The target is a type II toxin-antitoxin system VapC family toxin from Brucella, possibly just one domain of it.

Target sequence: MTTFVDTNILLCMSNPNEEHHQWAIDEFIKCKEAGPTVICDIVYSEFSVGMKNKSDVDTAISAFSVDRLPYTDDALFNAGKVFQIYRHKHKGQKTNVLPDFMIGAIASFHGIPLMTLNKKDYTKYFPALKIICPTK

Starting minibinder: KKKEELKKIKRELRRILLQLKLALVYSIIKGGSKKSKKKAKKTIKKLKKELKKVIKKYIKVEKKQ

A model of the two together, with the target as the first chain:
């Protein structure tokens, strides 16, 4: 079974000071035992924010042993429609949430569970998406 | 029984290998500072010792089957 991995998981595993650091490592290994772990382009871009250069990003992605899953037009279209619903409901008063919708849309389109620290970003607009997250 | 023990040892091995890779990532994320590189080297040295122990344990259990 393939698992989609959110940016905050990669950051959490990489920093021993993170509250959920050990959980993220343990759960990531369980996911790898069950099948491939994948990321999308949005996750690559978000992870790059804290990195000095592209070669360091590529080195880190290789160290995680995650595969790259490209977007499809169907997943991109769905992300846009979810964002349209969000804007109508919130009248455009929230901050930019489109990156989260793009992550949720590709995972939902493929029927792949999403591993994340923040399930609230996804459960409301992707109710069929399976979420792997820590319990408090 | 023995299959369960090998499965647990395999998971421990995967954890150590991932932690070695994460020590590398940690040294890069902080802009490659001297502190992060030094801490990563200490962590890698410790993890390599643990790795050798776990590999020996795995081979010993596997050979008895």
């Amino acid at each position: 079974m393939t698992t989609f991995v959110d940016t905050n998981i990669l950051l959490c595993m990489s920093n021993p000071n993170e509250e959920h650091h050990q959980w993220a490592i343990d759960e990531f290994i369980k996911c790898k035992e069950a099948g491939p772990t994948v990321i999308c382009d949005i996750v690559y871009s978000e992870f790059s924010v804290g990195m000095k250069n592209k070669s360091d990003v590529d080195t880190a992605i290789s160290a995680f042993s995650v595969d790259r899953l490209p977007y499809t037009d169907d997943a991109l279209f769905n992300a846009g429609k979810v964002f349209q619903i969000y804007r109508h409901k919130h009248k455009g008063q929230k901050t930019n949430v489109l990156p989260d919708f793009m992550i949720g849309a590709i995972a939902s389109f493929h029927g792949i569970p999403l591993m994340t620290l923040n399930k609230k970003d996804y459960t409301k607009y992707f109710p069929a998406l399976k979420i792997i997250c820590p319990t408090k | 029984k023995k299959k369960e023990e090998l499965k647990k040892i395999k998971r421990e091995l995967r954890r150590i290998l991932l932690q070695l890779k994460l020590a590398l990532v940690y040294s890069i994320i902080k802009g490659g500072s001297k502190k992060s590189k030094k801490k990563a080297k200490k962590t890698i040295k410790k993890l390599k010792k643990e790795l050798k122990k776990v590999i020996k344990k795995y081979i010993k259990v596997e050979k008895k089957q």

All the structures and binding effects described here are predicted by computation, and none has been measured.

What happens when a candidate changes the binder's arginine 15 to glutamine and isoleucine 28 to valine? Both sit in the first helix, where Arg15 grazes the target's Gln22, Ile25, Asp26 and Ile29, and Ile28 rests against its Met51, Asp56 and Thr59. The candidate scores below the starting design, which remains the incumbent, and has no reliable pose. Losing a positive charge near Asp26 or some hydrophobic bulk near Met51 could be responsible.

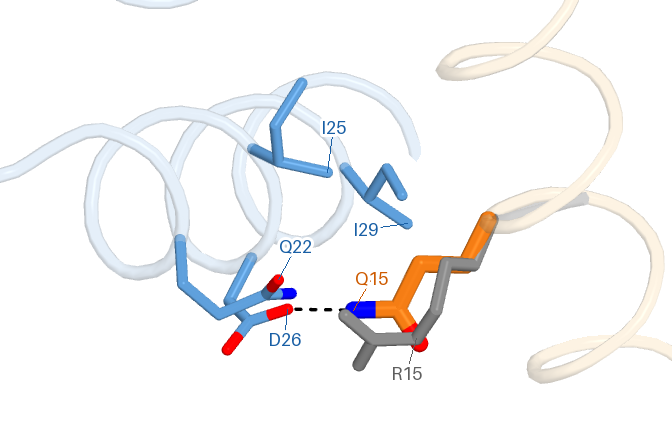
Arginine 15 to glutamine, with the old side chain gray, the new one orange, and the target's Gln22, Ile25, Asp26 and Ile29 blue. In every panel, a dashed line is a polar contact in that particular model; some don't hold up in repeat predictions, and the text doesn't count them.

Can the binder change arginine 14 to lysine, when Arg14 lies against the target's Ile29 and forms a salt bridge with its Glu33? The prediction is about level, so the incumbent stays. Lys14 keeps the charge but only brushes those two residues. The binder's Arg15, Leu18 and Gln19 gain contact with the target's Ile25 while other contacts lapse, so gains and losses may cancel.

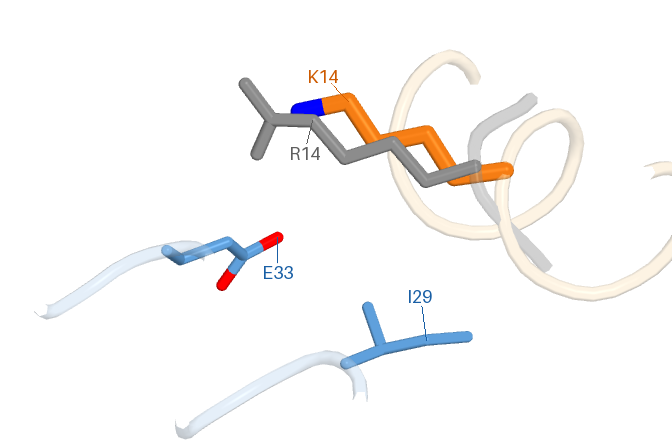
Arginine 14 to lysine, beside the target's Ile29 and Glu33.

How does the binder take isoleucine 28 to asparagine together with isoleucine 29 to threonine? These residues, at the end of the first helix and the start of the following loop, both touch the target's Met51. The candidate comes out behind in the prediction, with no dependable placement. Polar side chains probably cover a greasy methionine poorly, though neither edit is tested alone.

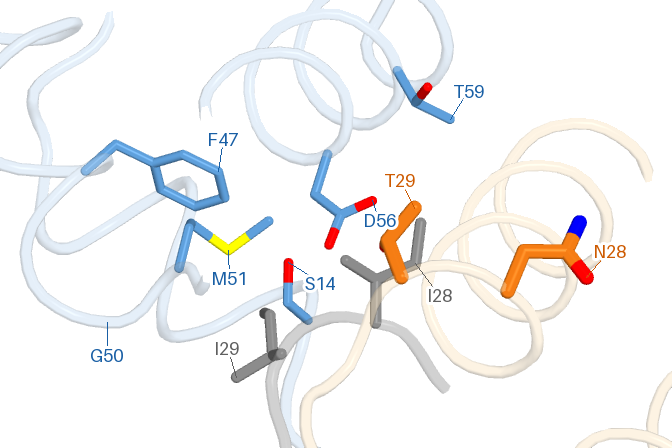
Isoleucine 28 to asparagine and isoleucine 29 to threonine, laid onto the earlier pose near the target's Phe47, Met51, Asp56 and Thr59.

What about arginine 15 to tryptophan, where the binder's arginine skims the target's Gln22, Ile25, Asp26 and Ile29? This edit is predicted to impair binding, and the pose becomes uncertain. A rigid, neutral ring may be a poor substitute for a flexible, charged chain beside Asp26.

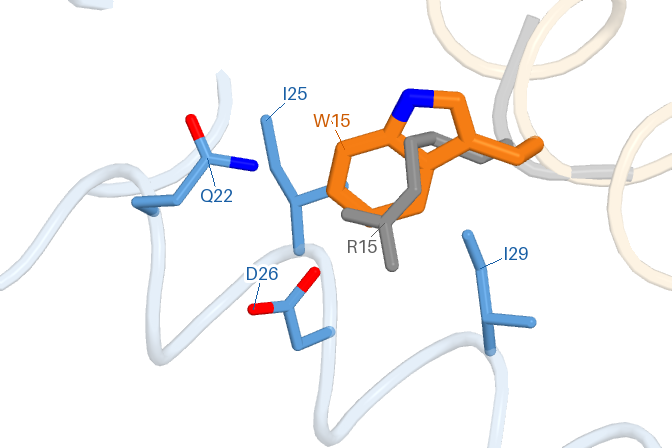
Arginine 15 to tryptophan, near the target's Gln22, Ile25, Asp26 and Ile29.

Does isoleucine 28 to tyrosine suit the binder's contact with the target's Met51, Asp56 and Thr59? The candidate scores below the incumbent and finds no convincing pose. Smaller, polar and aromatic replacements have now all appeared in losing candidates, suggesting a site that favors isoleucine's shape as well as its hydrophobicity.

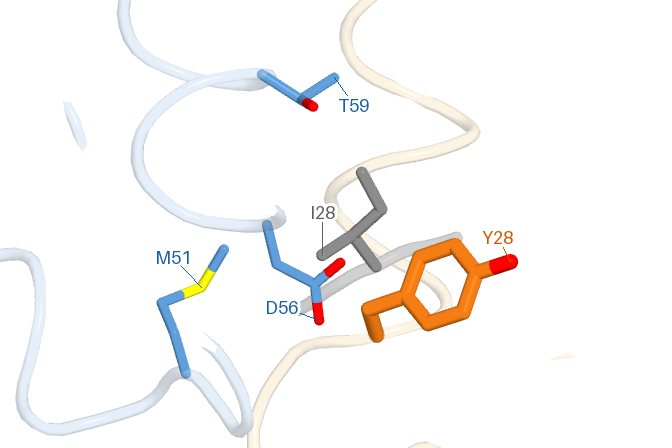
Isoleucine 28 to tyrosine, near the target's Met51, Asp56 and Thr59.

What follows from arginine 11 to phenylalanine, earlier in the binder's first helix, where Arg11 leans on the target's Glu33 and forms a salt bridge with it? The candidate comes out ahead in the prediction and becomes the incumbent. Phe11 lies against the target's Asp26, Ile29 and Lys30, and at the far end of the interface the binder's Ile29 reaches the target's Phe47. Exposed salt bridges often contribute little, so covering the target's Ile29 and the carbon chain of its Lys30 is plausibly the better trade.

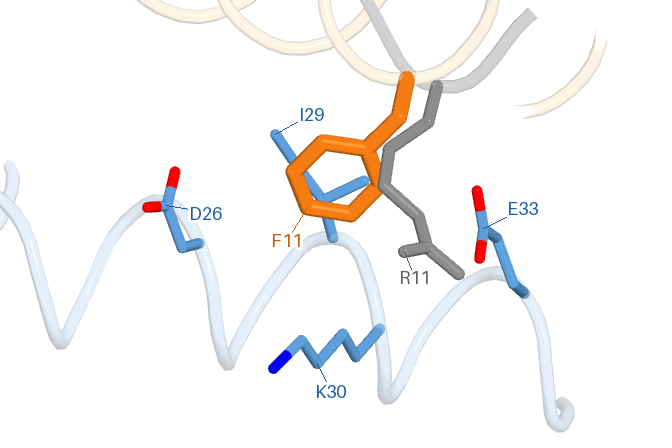
Arginine 11 to phenylalanine, among the target's Asp26, Ile29, Lys30 and Glu33.

How does the binder fare with arginine 15 to lysine plus valine 25 to phenylalanine? In the incumbent, Arg15 forms a salt bridge with the target's Asp26 and touches its Ile29, while Val25, in the same helix, sits against the target's Ala60. The candidate scores far below the incumbent, without a trustworthy pose. Lysine may not reproduce arginine's reach and hydrogen bonding, or the ring may crowd Ala60; the effects cannot be separated.

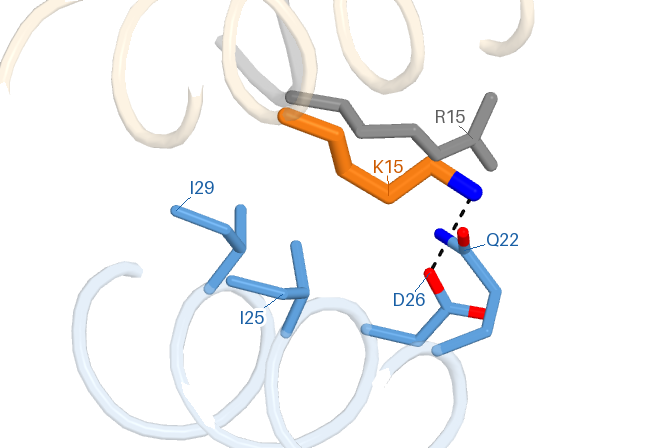
Arginine 15 to lysine, near the target's Gln22, Ile25, Asp26 and Ile29.

What does valine 25 to isoleucine do at the binder's contact with the target's Ala60? Predicted binding is about unchanged, and the incumbent stays. Ile25 touches both Ala60 and Ala63 of the target, but the binder's Tyr26 loses the target's Asn15 and Pro16, and its Ile28 loses Thr59. The extra carbon seems to gain one contact at its neighbors' expense.

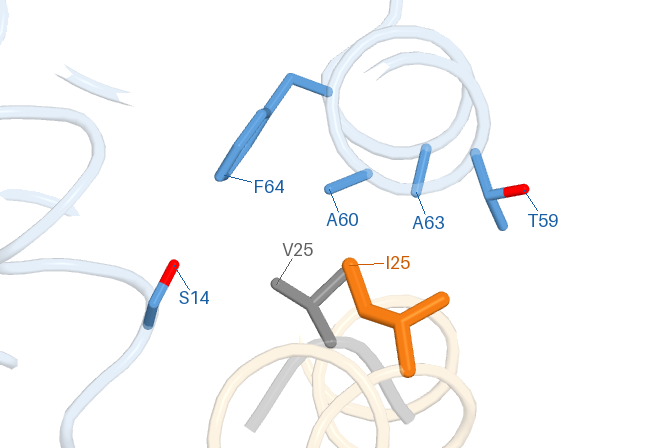
Valine 25 to isoleucine, near the target's Ser14, Ala60, Ala63 and Phe64.

What comes of glutamine 19 to methionine with leucine 22 to proline? Both binder residues touch the target's Ile25, and Leu22 also meets its Met13 and Phe64. The candidate falls far behind in the prediction, and its placement is unreliable. Proline lacks the backbone hydrogen a helix needs and may distort this one, although the loss of glutamine's polar tip could also matter.

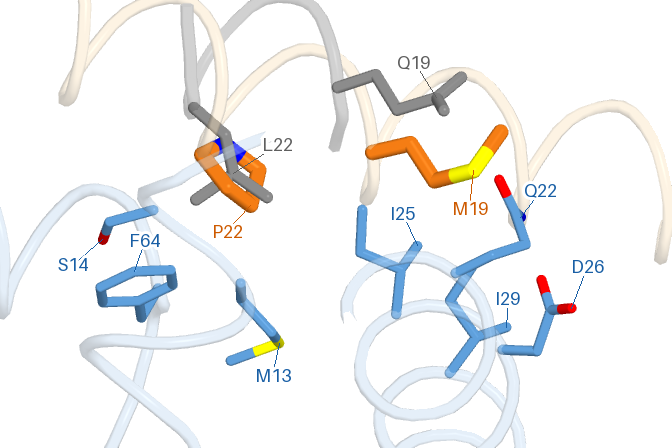
Glutamine 19 to methionine and leucine 22 to proline, near the target's Met13, Gln22, Ile25 and Phe64.

And valine 25 to leucine, again where the binder meets the target's Ala60? This edit is predicted to impair binding severely, leaving no credible pose. Leucine has the same atoms as the tolerated isoleucine, so shape is the likely issue. Valine and isoleucine branch next to the backbone, whereas leucine and phenylalanine carry their bulk farther out, where there may be no room.

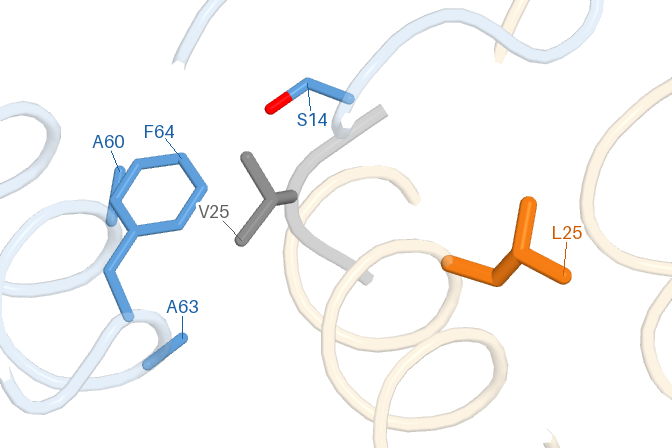
Valine 25 to leucine, laid onto the earlier pose near the target's Ser14, Ala60, Ala63 and Phe64.

What does arginine 14 to lysine do now that the binder carries Phe11? Arg14 still touches the target's Ile29 and pairs with its Glu33. The candidate scores far above the incumbent and replaces it. Lys14 keeps both interactions, while the binder's Arg15 shifts from the target's Ile29 to Gln22 and Ile25, and Leu18 reaches the target's Met13. These contacts do not explain so large a gain. Since the same edit was neutral alongside Arg11, the slimmer lysine may fit better specifically beside phenylalanine.

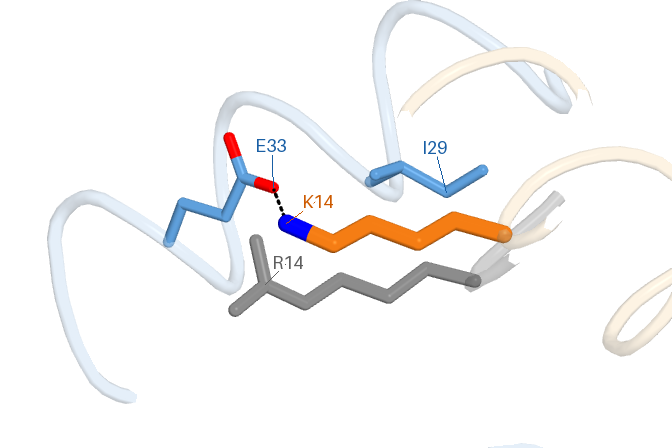
Arginine 14 to lysine, with the target's Ile29 and Glu33.

How does leucine 22 to glycine work out alongside isoleucine 55 to valine? The binder's Leu22 rests on the target's Met13 and Phe64, while Ile55, in the second helix, has no lasting contact with the target. The pair is predicted to improve binding, and both edits enter the incumbent. Gly22 only grazes the target's Met13, Ser14 and Phe64, and Val55 stays clear. The binder's Leu18 trades the target's Met13 for Phe28 and Phe64, and Val25 gains Ser14. Removing a side chain may let the helix settle closer without proline's distortion, but neither edit can be credited alone.

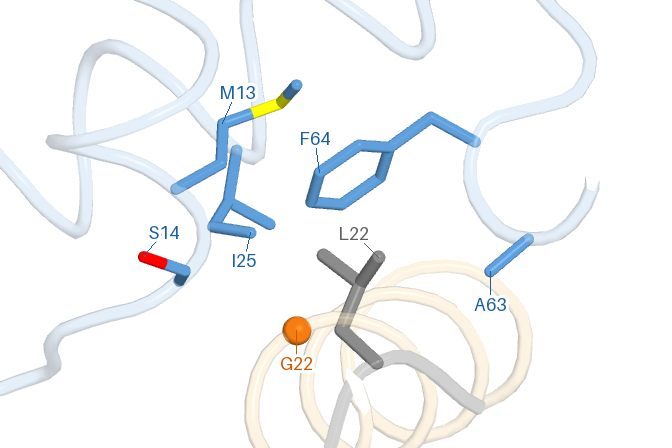
Leucine 22 to glycine, near the target's Met13, Ser14, Ile25 and Phe64.

Does lysine 45 to arginine matter, at a site in the binder's second helix that does not engage the target? The candidate scores about level and is not kept. Arg45 also stays off the target and preserves the charge, so little change makes sense.

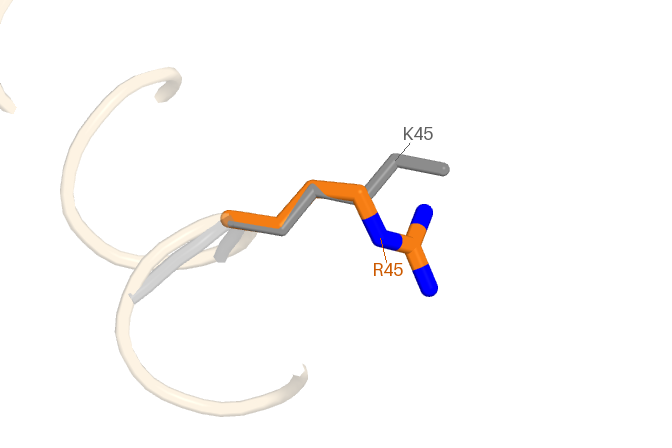
Lysine 45 to arginine, with no target residue close enough to draw.

What is the effect of lysine 21 to glycine, where the binder's first helix lays Lys21 against the target's Ala63? The candidate comes out behind in the prediction. Gly21 makes only glancing contact with Ala63 and Phe64, and the binder's Ile29 loses the target's Met51, although Val25 gains Phe47. Lysine's long carbon chain probably provides useful cover for Ala63, and it also favors a helix more than glycine does.

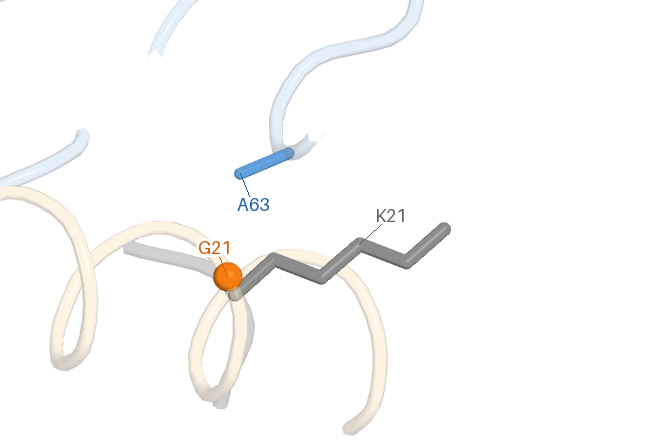
Lysine 21 to glycine, beside the target's Ala63.

What if the binder takes lysine 21 to asparagine, at that Ala63 contact, along with lysine 37 to isoleucine, in the second helix and off the interface? The candidate scores far below the incumbent. Asn21 touches Ala63 and hydrogen-bonds to its backbone, while Ile37 makes no regular target contact. However, the binder's Arg15, Gln19 and Ile28 lose their contacts with the target's Ile25, His21 and Met51, respectively. The new bond apparently cannot offset these losses, whichever edit causes them.

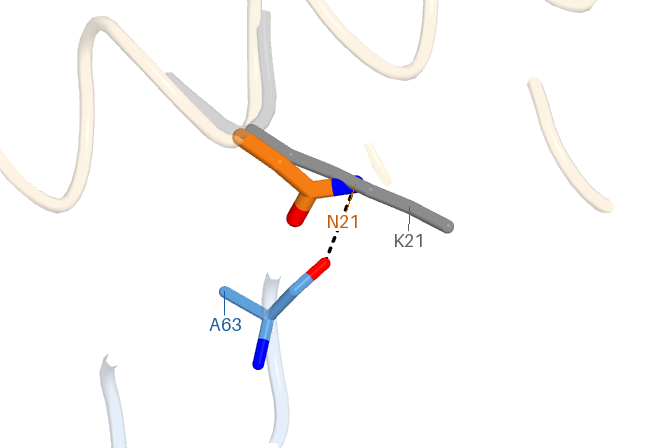
Lysine 21 to asparagine, beside the target's Ala63.

What happens with leucine 13 to tyrosine and leucine 20 to asparagine, two sites in the binder's first helix that keep clear of the target? Together they are predicted to impair binding. Neither new residue engages the target, yet the binder's Gln19 and Lys30 lose hydrogen bonds to the target's His21 and Gly50, despite some gains in packing nearby. The leucines may help support the binder's own fold.

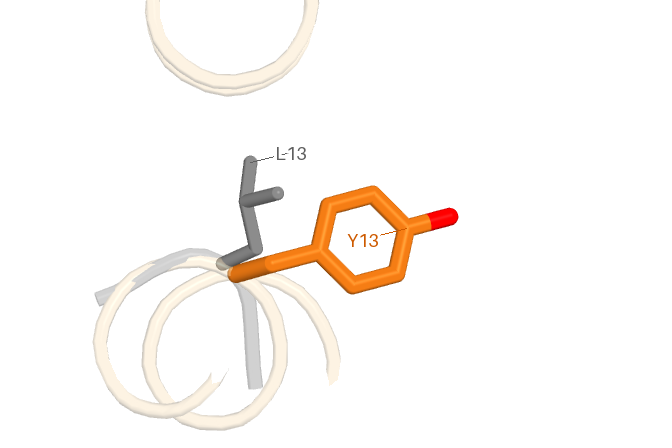
Leucine 13 to tyrosine, with no target residue near enough to show.

Does reversing a charge, lysine 8 to glutamate, register at a site early in the binder's first helix with no persistent target contact? The prediction hardly moves, and the incumbent stays. Glu8 likewise stays away from the target, which suggests that charge matters little here.

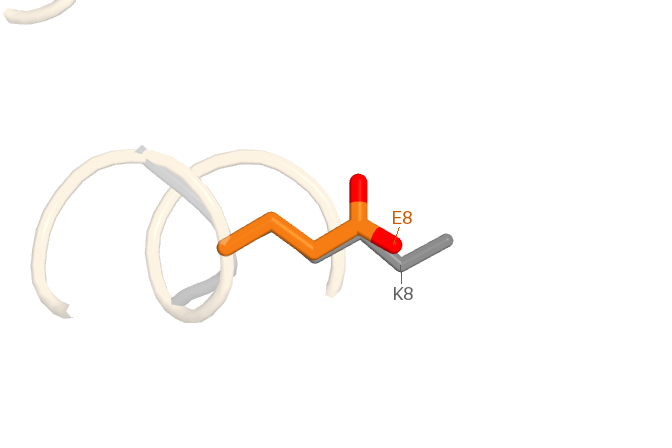
Lysine 8 to glutamate, with no target residue in drawing range.

How does lysine 21 to asparagine fare when paired with isoleucine 16 to leucine? In the binder's first helix, Lys21 touches the target's Ala63, while Ile16 is outside the interface. The candidate comes out behind in the prediction. Asn21 again touches Ala63 and bonds to its backbone, and Leu16 remains uninvolved, so the contacts offer little explanation. Asparagine is never tested alone here, but like glycine it is shorter than lysine and less suited to a helix.

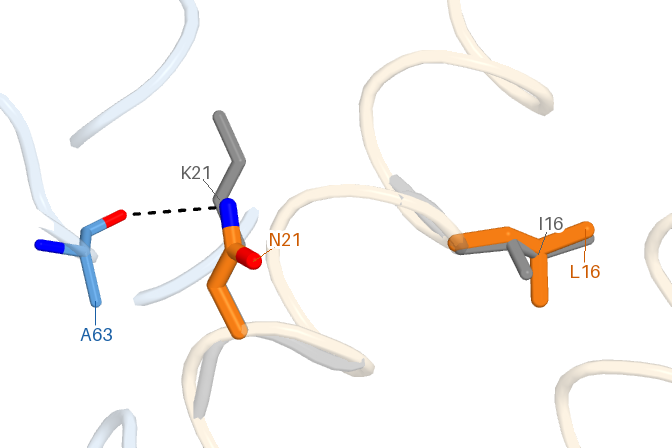
Lysine 21 to asparagine and isoleucine 16 to leucine, with the target's Ala63.

What about lysine 42 to arginine, in the binder's second helix and out of contact with the target? The candidate scores about the same as the incumbent and is not carried forward. Arg42 keeps the charge and also misses the target, probably leaving the interface undisturbed.

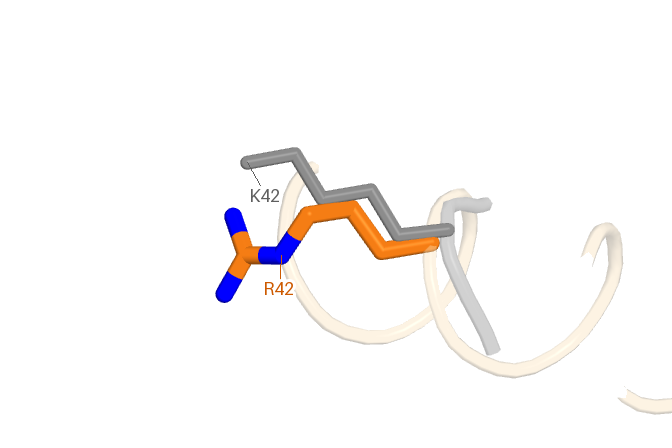
Lysine 42 to arginine, with no target residue nearby to draw.

The best design overall carries arginine 11 to phenylalanine, arginine 14 to lysine, leucine 22 to glycine and isoleucine 55 to valine. It comes out far ahead of the start in the prediction, with a confidently modelled interface.

Final sequence: KKKEELKKIKFELKRILLQLKGALVYSIIKGGSKKSKKKAKKTIKKLKKELKKVVKKYIKVEKKQ

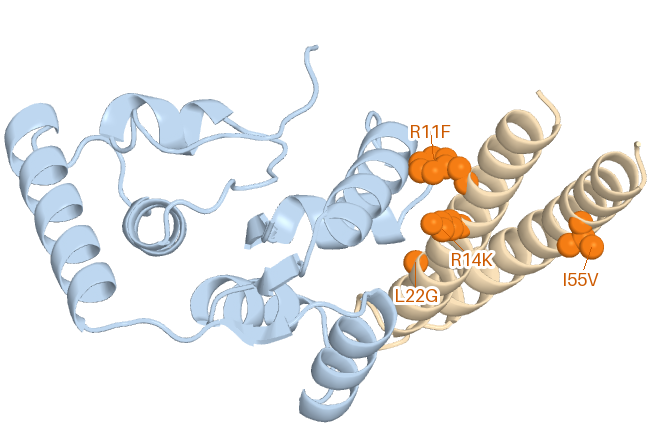
The final complex, with the target pale blue, the binder pale orange, and side chains that differ from the start as orange spheres.

For this target, the predictions favor a single binding helix and the loop that follows it. At one end, they favor the binder's Phe11 over the target's Ile29 and Lys30, with Lys14 beside it pairing with Glu33, and Arg15 pairing with Asp26. In the middle, the binder's Leu18 fills a hydrophobic patch made of the target's Ile25, Phe28, Ile29 and Phe64, while Gln19 hydrogen-bonds to His21 and Gln22. Position 21 does best with lysine's long chain against Ala63, and position 22 can be as small as glycine, at least alongside Val55.

Farther along, the predictions favor valine or isoleucine at binder position 25 against the target's Ala60, and isoleucines at 28 and 29 over Met51. The binder's Tyr26 meets the target's Ser14 and Asn15, and the backbone of its Lys30 and Gly31 bonds to the target's Gly50. The predictions disfavor tryptophan at 15, glycine at 21, leucine at 25 and tyrosine at 28. On the evidence of paired edits, they also argue against asparagine at 21, proline at 22, polar residues at 28 and 29, and replacing the leucines at 13 and 20.